# Shaping a minibinder against a PIN domain protein

The target is a PIN domain-containing protein from the TACK group of archaea, and the sequence used here may be just one domain of it. Its binding site is a mostly helical surface that mixes hydrophobic, polar and charged side chains.

Target sequence: MKSRLIFDTGPIFLYFAEDKQVKEMFDEVIAERAEGYTCETNIAEFYYKTCEKLGREVAEVRHTSIRHSKMSILAVDERLTRVAGGLKCIHRSKISLADAYIVAAAKMLGGTLVTTDPQLAELKLVQTRLLSIP

The binder is a 71-residue miniprotein that meets this site with its first two helices and the loop between them.

Starting binder: QTPVELYLQQVRDAIFFVRNPNPSLSRAQRRELKRRLLEALSKMFRRLARRGFDVREPRRALREFRRLIRQ

The two are predicted to dock like this:
Amino acid sequence: MKSRLIFDTGPIFLYFAEDKQVKEMFDEVIAERAEGYTCETNIAEFYYKTCEKLGREVAEVRHTSIRHSKMSILAVDERLTRVAGGLKCIHRSKISLADAYIVAAAKMLGGTLVTTDPQLAELKLVQTRLLSIP
Amino acid sequence: QTPVELYLQQVRDAIFFVRNPNPSLSRAQRRELKRRLLEALSKMFRRLARRGFDVREPRRALREFRRLIRQ
């Protein structure tokens, strides 16, 4: 069974910033040696922050490129929502709603959460790989 | 990163992902995504030209992308 990498929003930003660690992980996904996942909530966050910083057309190019890529984008469905809601209920202000969704995805897929958020990583809610921001 | 360097990066990334598609995408879905990429890259190109940047490399890059998505 291939490893499953569940990408939080931060690593997606690092990919387009040409971070070496993230590029290697995406290379594994593109070569189909690993499976890569993110959630629609993370794509929404990526889009709006890219739009704010670099403009609408850059956000549209990057968003559309991700959808064409081998990254799997998980829909927000009932099952994912129930798991995310439960996590948010337990952890309250320690995690955002968006954190709850991507952690839920990682749990349901039996994968490794890839994140740039050290506070989320410290909670150890799921197997986690923390990436540093340069 | 200059505006021209940013543009060239967007074209390179778009080409890479078009060449490495998600196998779950239908032909119609891929065509629509390619159309959206071209639209956005064309708008960015026109903005560079209007702002007076040297668009020789951007023009070549956009032409390469157009050629790729016709396949």

Every structure and outcome here is computed, and nothing said about binding comes from measurement. Each design is made from, and compared with, the best so far, called the working design. All changes are to the binder.

## Around target H68

Q: What does L33F do in helix 2?

A: Predicted binding stays about the same, so the change is set aside. Leucine and phenylalanine both rest against target T64, R67 and H68, and the larger ring finds no new partner.

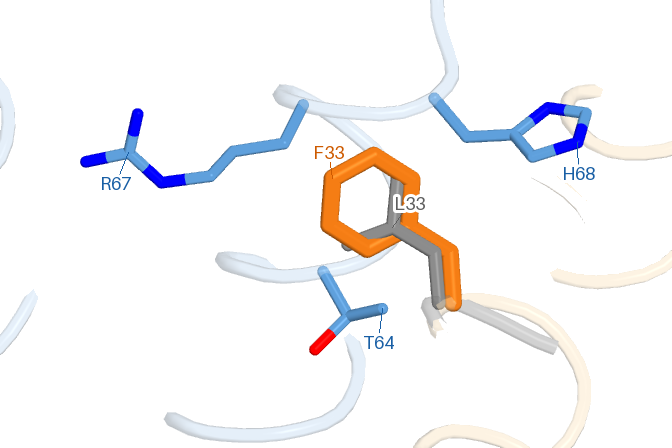
L33F beside target T64, R67 and H68, with the old side chain in gray, the new one in orange and target residues in blue. Throughout, dashed lines are the polar contacts of just the one model drawn; the text follows the consensus of the predictions, so the two can differ.

Q: How do F17I and L41V fare together?

A: The modelled interface deteriorates sharply, and neither is kept. In the working design, binder F17 on helix 1 lies against target Y15, F16, S65 and S69, with a backbone hydrogen bond to H68, while binder L41 covers target V61. The variant cannot be placed reliably on the target. Both replacements are smaller and branch near the backbone, so they may fill the space poorly, but their effects cannot be separated.

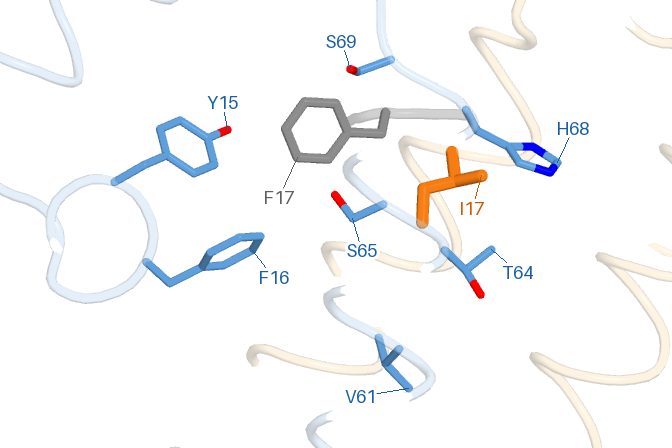
F17I with target Y15, F16, S65, H68 and S69.

Q: What happens with L25K in the loop?

A: It is predicted to impair binding, so leucine stays. Binder L25 leans on target H68, whereas the lysine lies against target R67. Giving up a nonpolar contact with the histidine ring to put a positive charge near an arginine is a plausible cause.

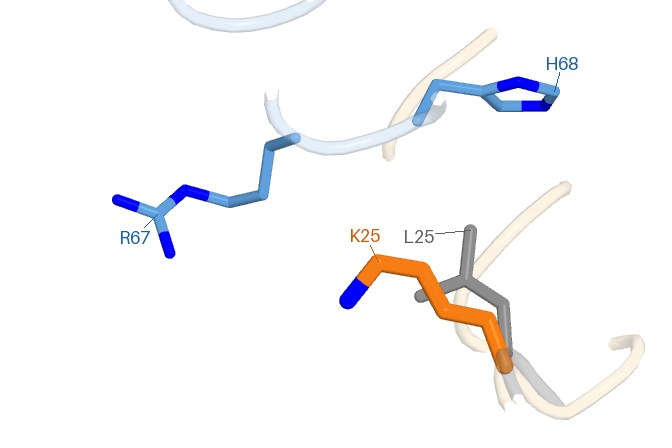
L25K next to target R67 and H68.

Q: What comes of combining D13F, A14E and L33V?

A: The modelled interface deteriorates, and the set is dropped. On helix 1, binder F13 reaches target Y15, F16 and E18, where aspartate meets only F16. Binder E14 contacts target V61 and hydrogen-bonds to S65, which alanine only grazes.

On helix 2, however, V33 keeps target H68 but loses T64 and R67. Binder F17 and P21 also lose their contacts with target H68. These losses may outweigh the gains, though no single change can be blamed.

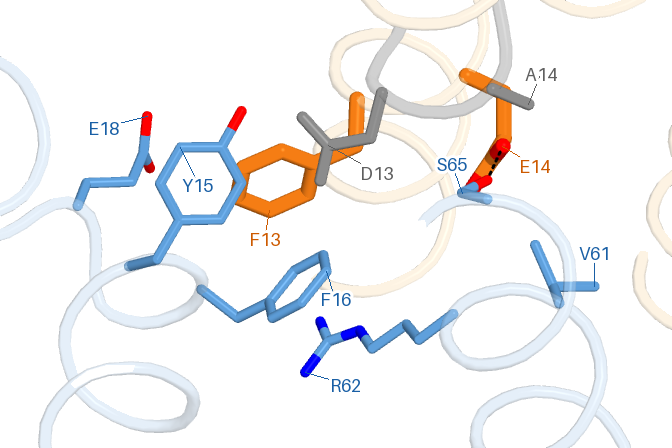
D13F and A14E among target Y15, F16, E18, V61 and S65.

Q: And the neighbouring pair F16Y and F17E?

A: They are predicted to impair binding severely, leaving the starting binder as the working design. Binder F16 normally touches target I30, and binder F17 sits against the target's aromatic Y15 and F16. No dependable bound arrangement emerges for the variant. A charge would probably be costly beside those rings, although the tyrosine may contribute too.

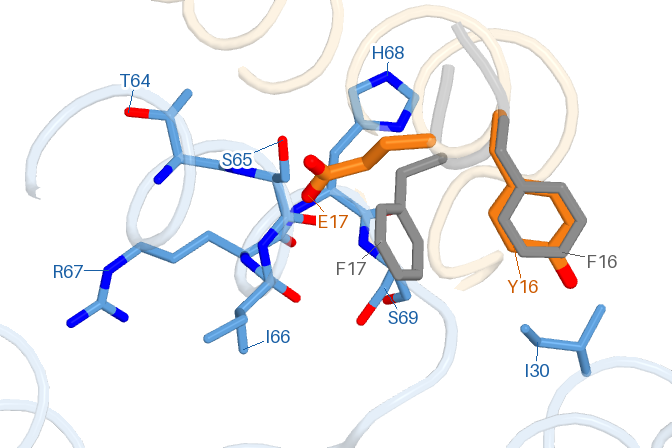
F17E and F16Y laid onto the earlier design's pose, near target I30, S65, H68 and S69.

## Helix 1 and the adjoining loop

Q: What is the effect of Q10E with D13F?

A: The modelled interface improves greatly, and this becomes the working design. Binder position 10 stays against target V58, while its hydrogen bond to target R62 becomes a salt bridge, a pairing of opposite charges. Binder F13 again spreads across target Y15, F16 and E18, and binder Q9 and R12 gain a hydrogen bond and a salt bridge, respectively, to target E18.

The pair removes a negative charge near a target glutamate, adds one beside a target arginine, and offers a ring to an aromatic patch. Any of these could help, so the credit belongs to the pair.

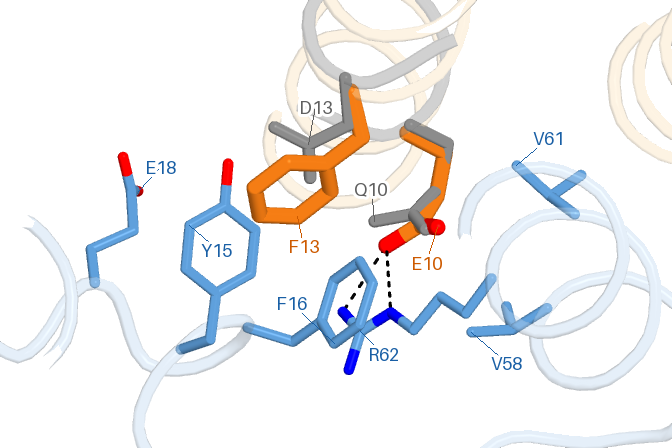
Q10E and D13F facing target Y15, F16, E18, V58 and R62.

Q: How does the loop respond to N22D?

A: Predicted binding is essentially unchanged, and asparagine stays. Aspartate preserves the backbone-to-backbone hydrogen bond with target H68 but gives up the contacts with target S69 and K70, including a hydrogen bond to the S69 backbone. Those seem dispensable when the replacement is similarly small and polar.

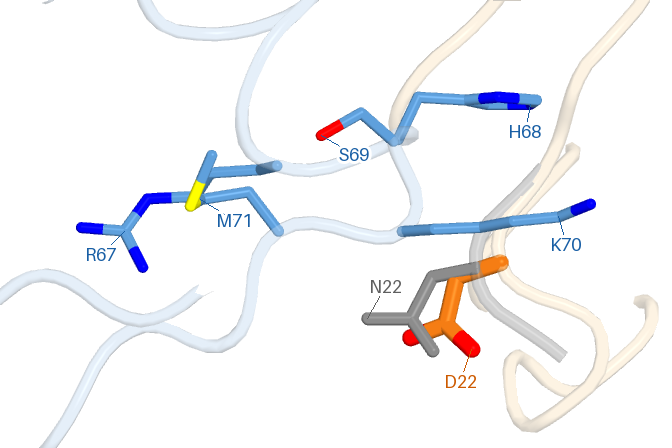
N22D alongside target H68, S69 and K70.

Q: Where do L6I, F13L and P21K lead?

A: To a large deterioration of the modelled interface, so all are discarded. Binder position 6 loses target V58. Leucine at 13 holds target F16 but no longer reaches Y15 or E18, and lysine at 21 only skims target H68, where proline sits snugly. The salt bridge from binder R12 to target E18 also goes. Contact thins at every changed position, so the cause may be shared.

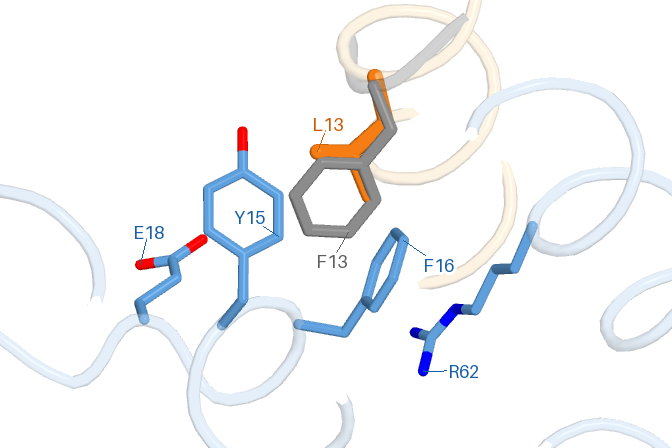
F13L against target Y15, F16 and E18.

Q: What about Q9F, N20L and M44N?

A: This trio is predicted to impair binding heavily and is not carried forward. It replaces binder Q9, which hydrogen-bonds to target E18 and the F16 backbone; binder N20, which touches target I30; and binder M44, which covers target E57 and V58. The variant's placement is too uncertain to read new contacts. A phenylalanine side chain cannot make those hydrogen bonds, and asparagine lacks methionine's nonpolar reach, so there are several possible causes.

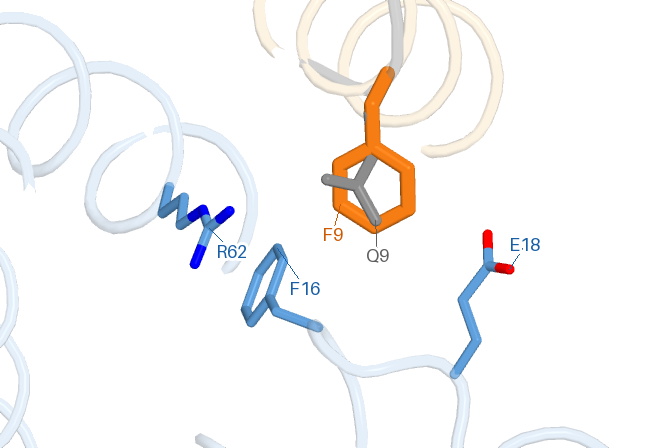
Q9F near target F16, E18 and R62.

## Helix 2 and its neighbours

Q: What does L33M do?

A: It is predicted to improve binding and joins the working design. Methionine keeps target T64 and H68 while letting go of R67, and binder A40 picks up target E57. Meanwhile, binder F13 loses target Y15, and binder F17 loses its backbone hydrogen bond to target H68. A flexible, unbranched chain may let the helix settle more comfortably, but the contacts alone do not explain the gain.

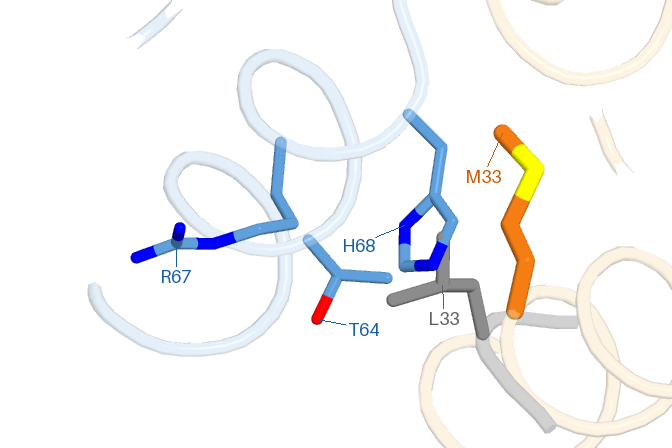
L33M beside target T64, R67 and H68.

Q: How do E10Q and Q29R affect things?

A: The modelled interface holds level, and the working design stands. Binder position 10 returns from a salt bridge to a hydrogen bond with target R62, which also gains a hydrogen bond from binder Q9. Position 29 stays peripheral, brushing target R67 instead of H68. This hints that the charge at 10 is not essential and that F13 matters more in the earlier pair, although neither is tested alone.

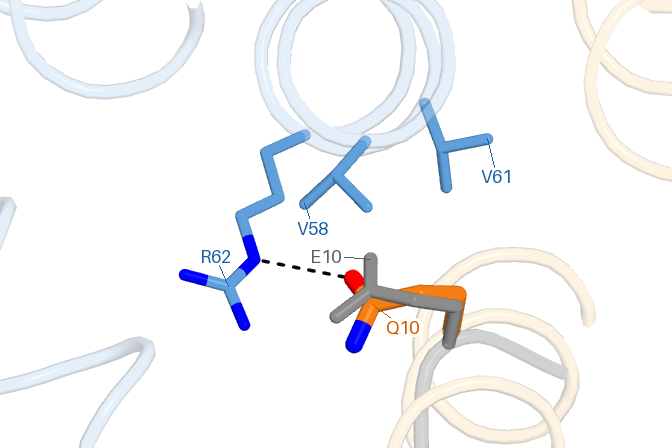
E10Q with target V58, V61 and R62.

Q: What follows from M33Y and A40R?

A: The modelled interface deteriorates markedly, and both are dropped. Tyrosine at 33 adds target R67 to methionine's contacts. Arginine at 40, replacing an alanine tucked against target E57 and E60, forms a salt bridge with E57 but comes close to the like-charged target R56.

Binder K43 also pairs with target E57, while binder R47 loses that pairing and binder M44 leaves target V58. Crowding and repulsion may offset the new salt bridges, though the tyrosine's role is unresolved.

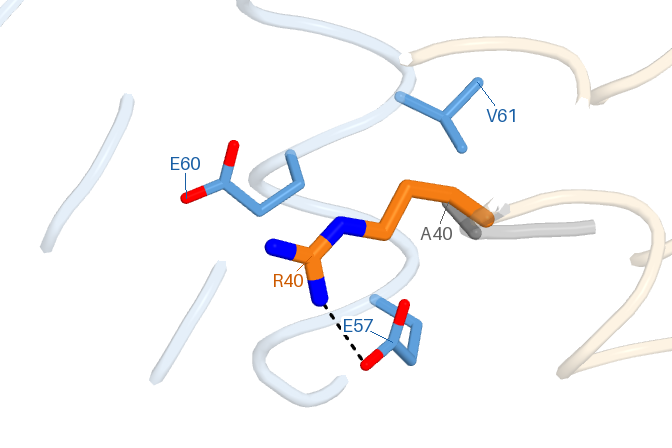
A40R over target E57, E60 and V61.

Q: Back in the loop, what does N22I do?

A: It is predicted to impair binding greatly and is rejected. The backbone hydrogen bond to target H68 survives, but isoleucine lies against H68 instead of target S69 and K70. Aspartate loses those same partners without penalty, so their loss is an insufficient explanation. More likely, this loop position suits a short polar residue better than a branched hydrophobic one.

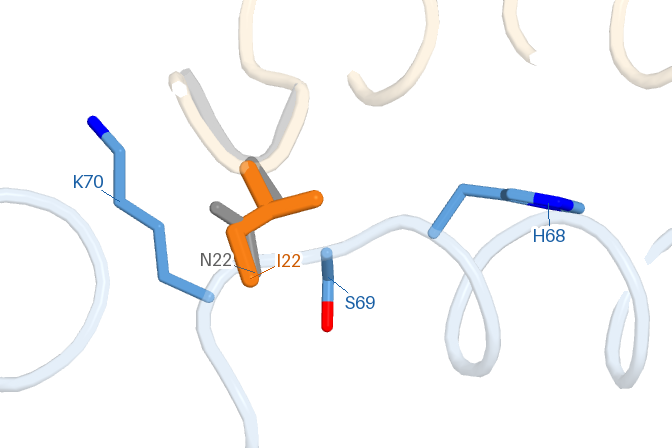
N22I next to target H68, S69 and K70.

Q: What happens with R12M and R36M?

A: Predicted binding hardly moves, and the arginines remain. Binder position 12 is only in glancing contact with target E18 either way. At 36, methionine gives up the salt bridge to target E60 and makes little contact in its place, while binder F13 slips off target E18. The E60 salt bridge appears to contribute little here.

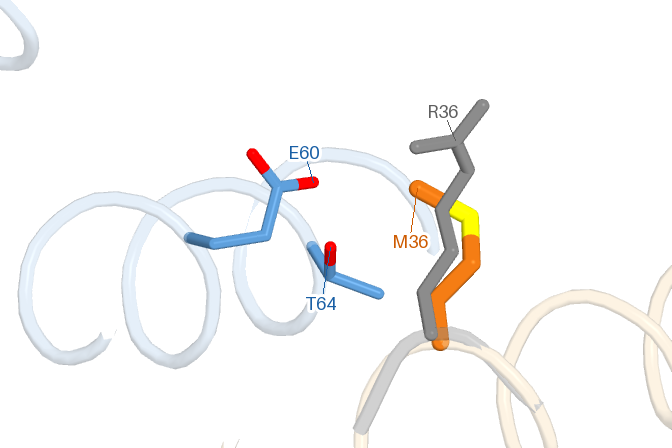
R36M near target E60 and T64.

## The loop and the helices around it

Q: How do Y7F, N22D and E64A fare?

A: The modelled interface improves, and all three enter the working design. Binder D22 keeps the backbone hydrogen bond to target H68 and this time stays against S69 and K70, though without asparagine's hydrogen bond to S69. Binder positions 7, in helix 1, and 64, in helix 3, have no consistent target contact before or after.

The contacts do not account for the result. Since N22D alone is neutral in an earlier design, an effect within the binder's own fold is possible.

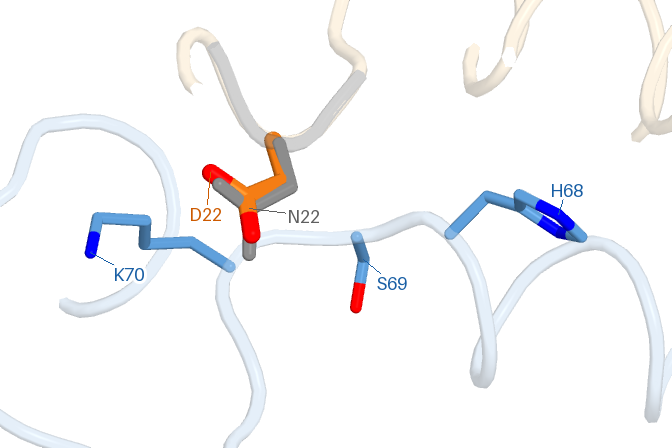
N22D with target H68, S69 and K70.

Q: What is the result of E10H with P21F?

A: The pair is predicted to impair binding and is left behind. Histidine at 10 still touches target V58, V61 and R62, but a hydrogen bond replaces the salt bridge. Phenylalanine at 21, like the proline in the working design, scarcely reaches target H68, and binder D22 loses target S69. Because glutamine is tolerated at 10, histidine's shape or the loss of proline's stiffness seems a likelier cause than charge alone.

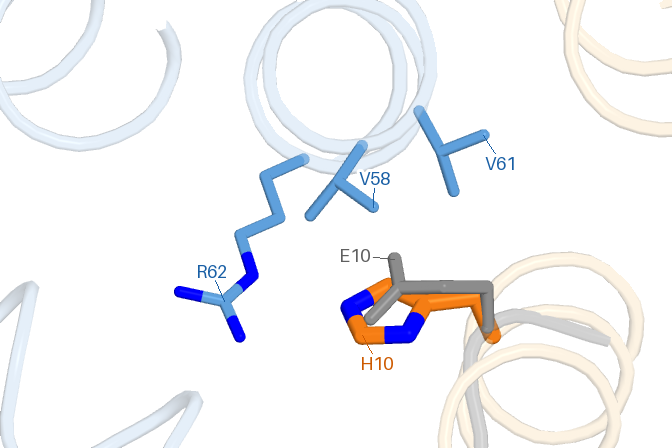
E10H facing target V58, V61 and R62.

Q: What do N20G, R36T and A40V do together?

A: The modelled interface deteriorates steeply, so none is retained. Glycine at 20 nearly loses target I30, and threonine at 36 trades the salt bridge with target E60 for contact with T64. Valine at 40 extends from target E57 to E60 and V61, while binder M44 loses target V58. That loss also accompanies A40R, suggesting that bulk at 40 unseats this part of helix 2, although a more flexible loop could matter too.

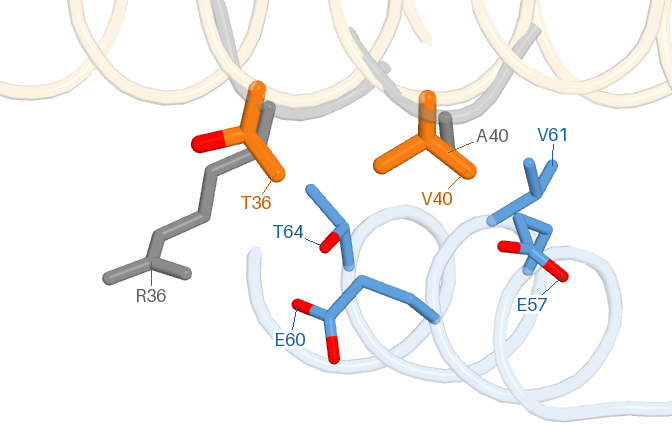
A40V and R36T along target E57, E60, V61 and T64.

Q: What does F17D do in helix 1?

A: It is predicted to impair binding severely, and phenylalanine stays. Aspartate hydrogen-bonds to target S65 but abandons target Y15 and S69, and binder N20 loses target I30. A new salt bridge between binder D22 and target K70 does not make up the difference. This isolated change, consistent with the designs containing F17I and F17E, suggests that the spot calls for a large hydrophobic ring.

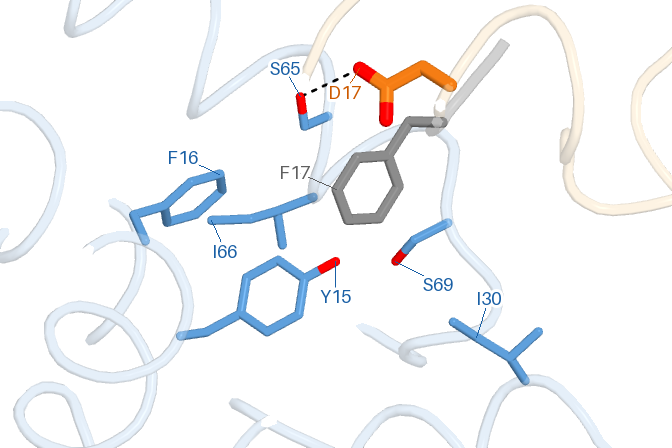
F17D among target Y15, F16, I30, S65 and S69.

## What the target wants

The best design overall carries Y7F, Q10E, D13F, N22D, L33M and E64A. Its predicted binding is far better than the starting binder's, and its interface is modelled with confidence.

Final binder: QTPVELFLQEVRFAIFFVRNPDPSLSRAQRREMKRRLLEALSKMFRRLARRGFDVREPRRALRAFRRLIRQ

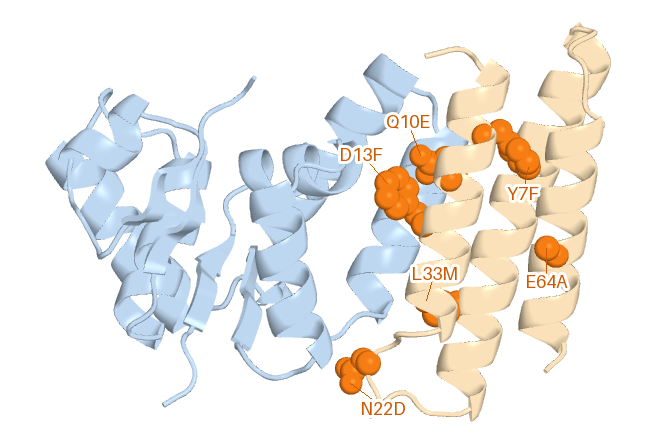
The whole final complex, with the target in pale blue, the binder in pale orange and side chains that differ from the start as orange spheres.

On helix 1, the predictions favor phenylalanine at binder 17, against target Y15, S65 and S69, and probably another at 13, over target F16 and E18. Glutamate or glutamine suits binder 10, opposite target R62, and binder Q9 supplies hydrogen bonds nearby.

In the loop, they favor asparagine or aspartate at binder 22, whose backbone pairs with target H68, and leucine over lysine at 25. On helix 2, methionine does better than leucine at binder 33. Alanine appears to suit 40, while binder L37, L41 and M44 provide nonpolar cover for target V58 and V61. The salt bridge from binder R36 seems optional.

The clearest things to avoid are replacing the ring at binder 17 with an acid, putting isoleucine at 22 and putting lysine at 25. Combined changes also caution against bulk at 40 and against replacing binder N20 or P21. Across these models, a new salt bridge is no guarantee of improvement, particularly when hydrophobic contact is lost along the way.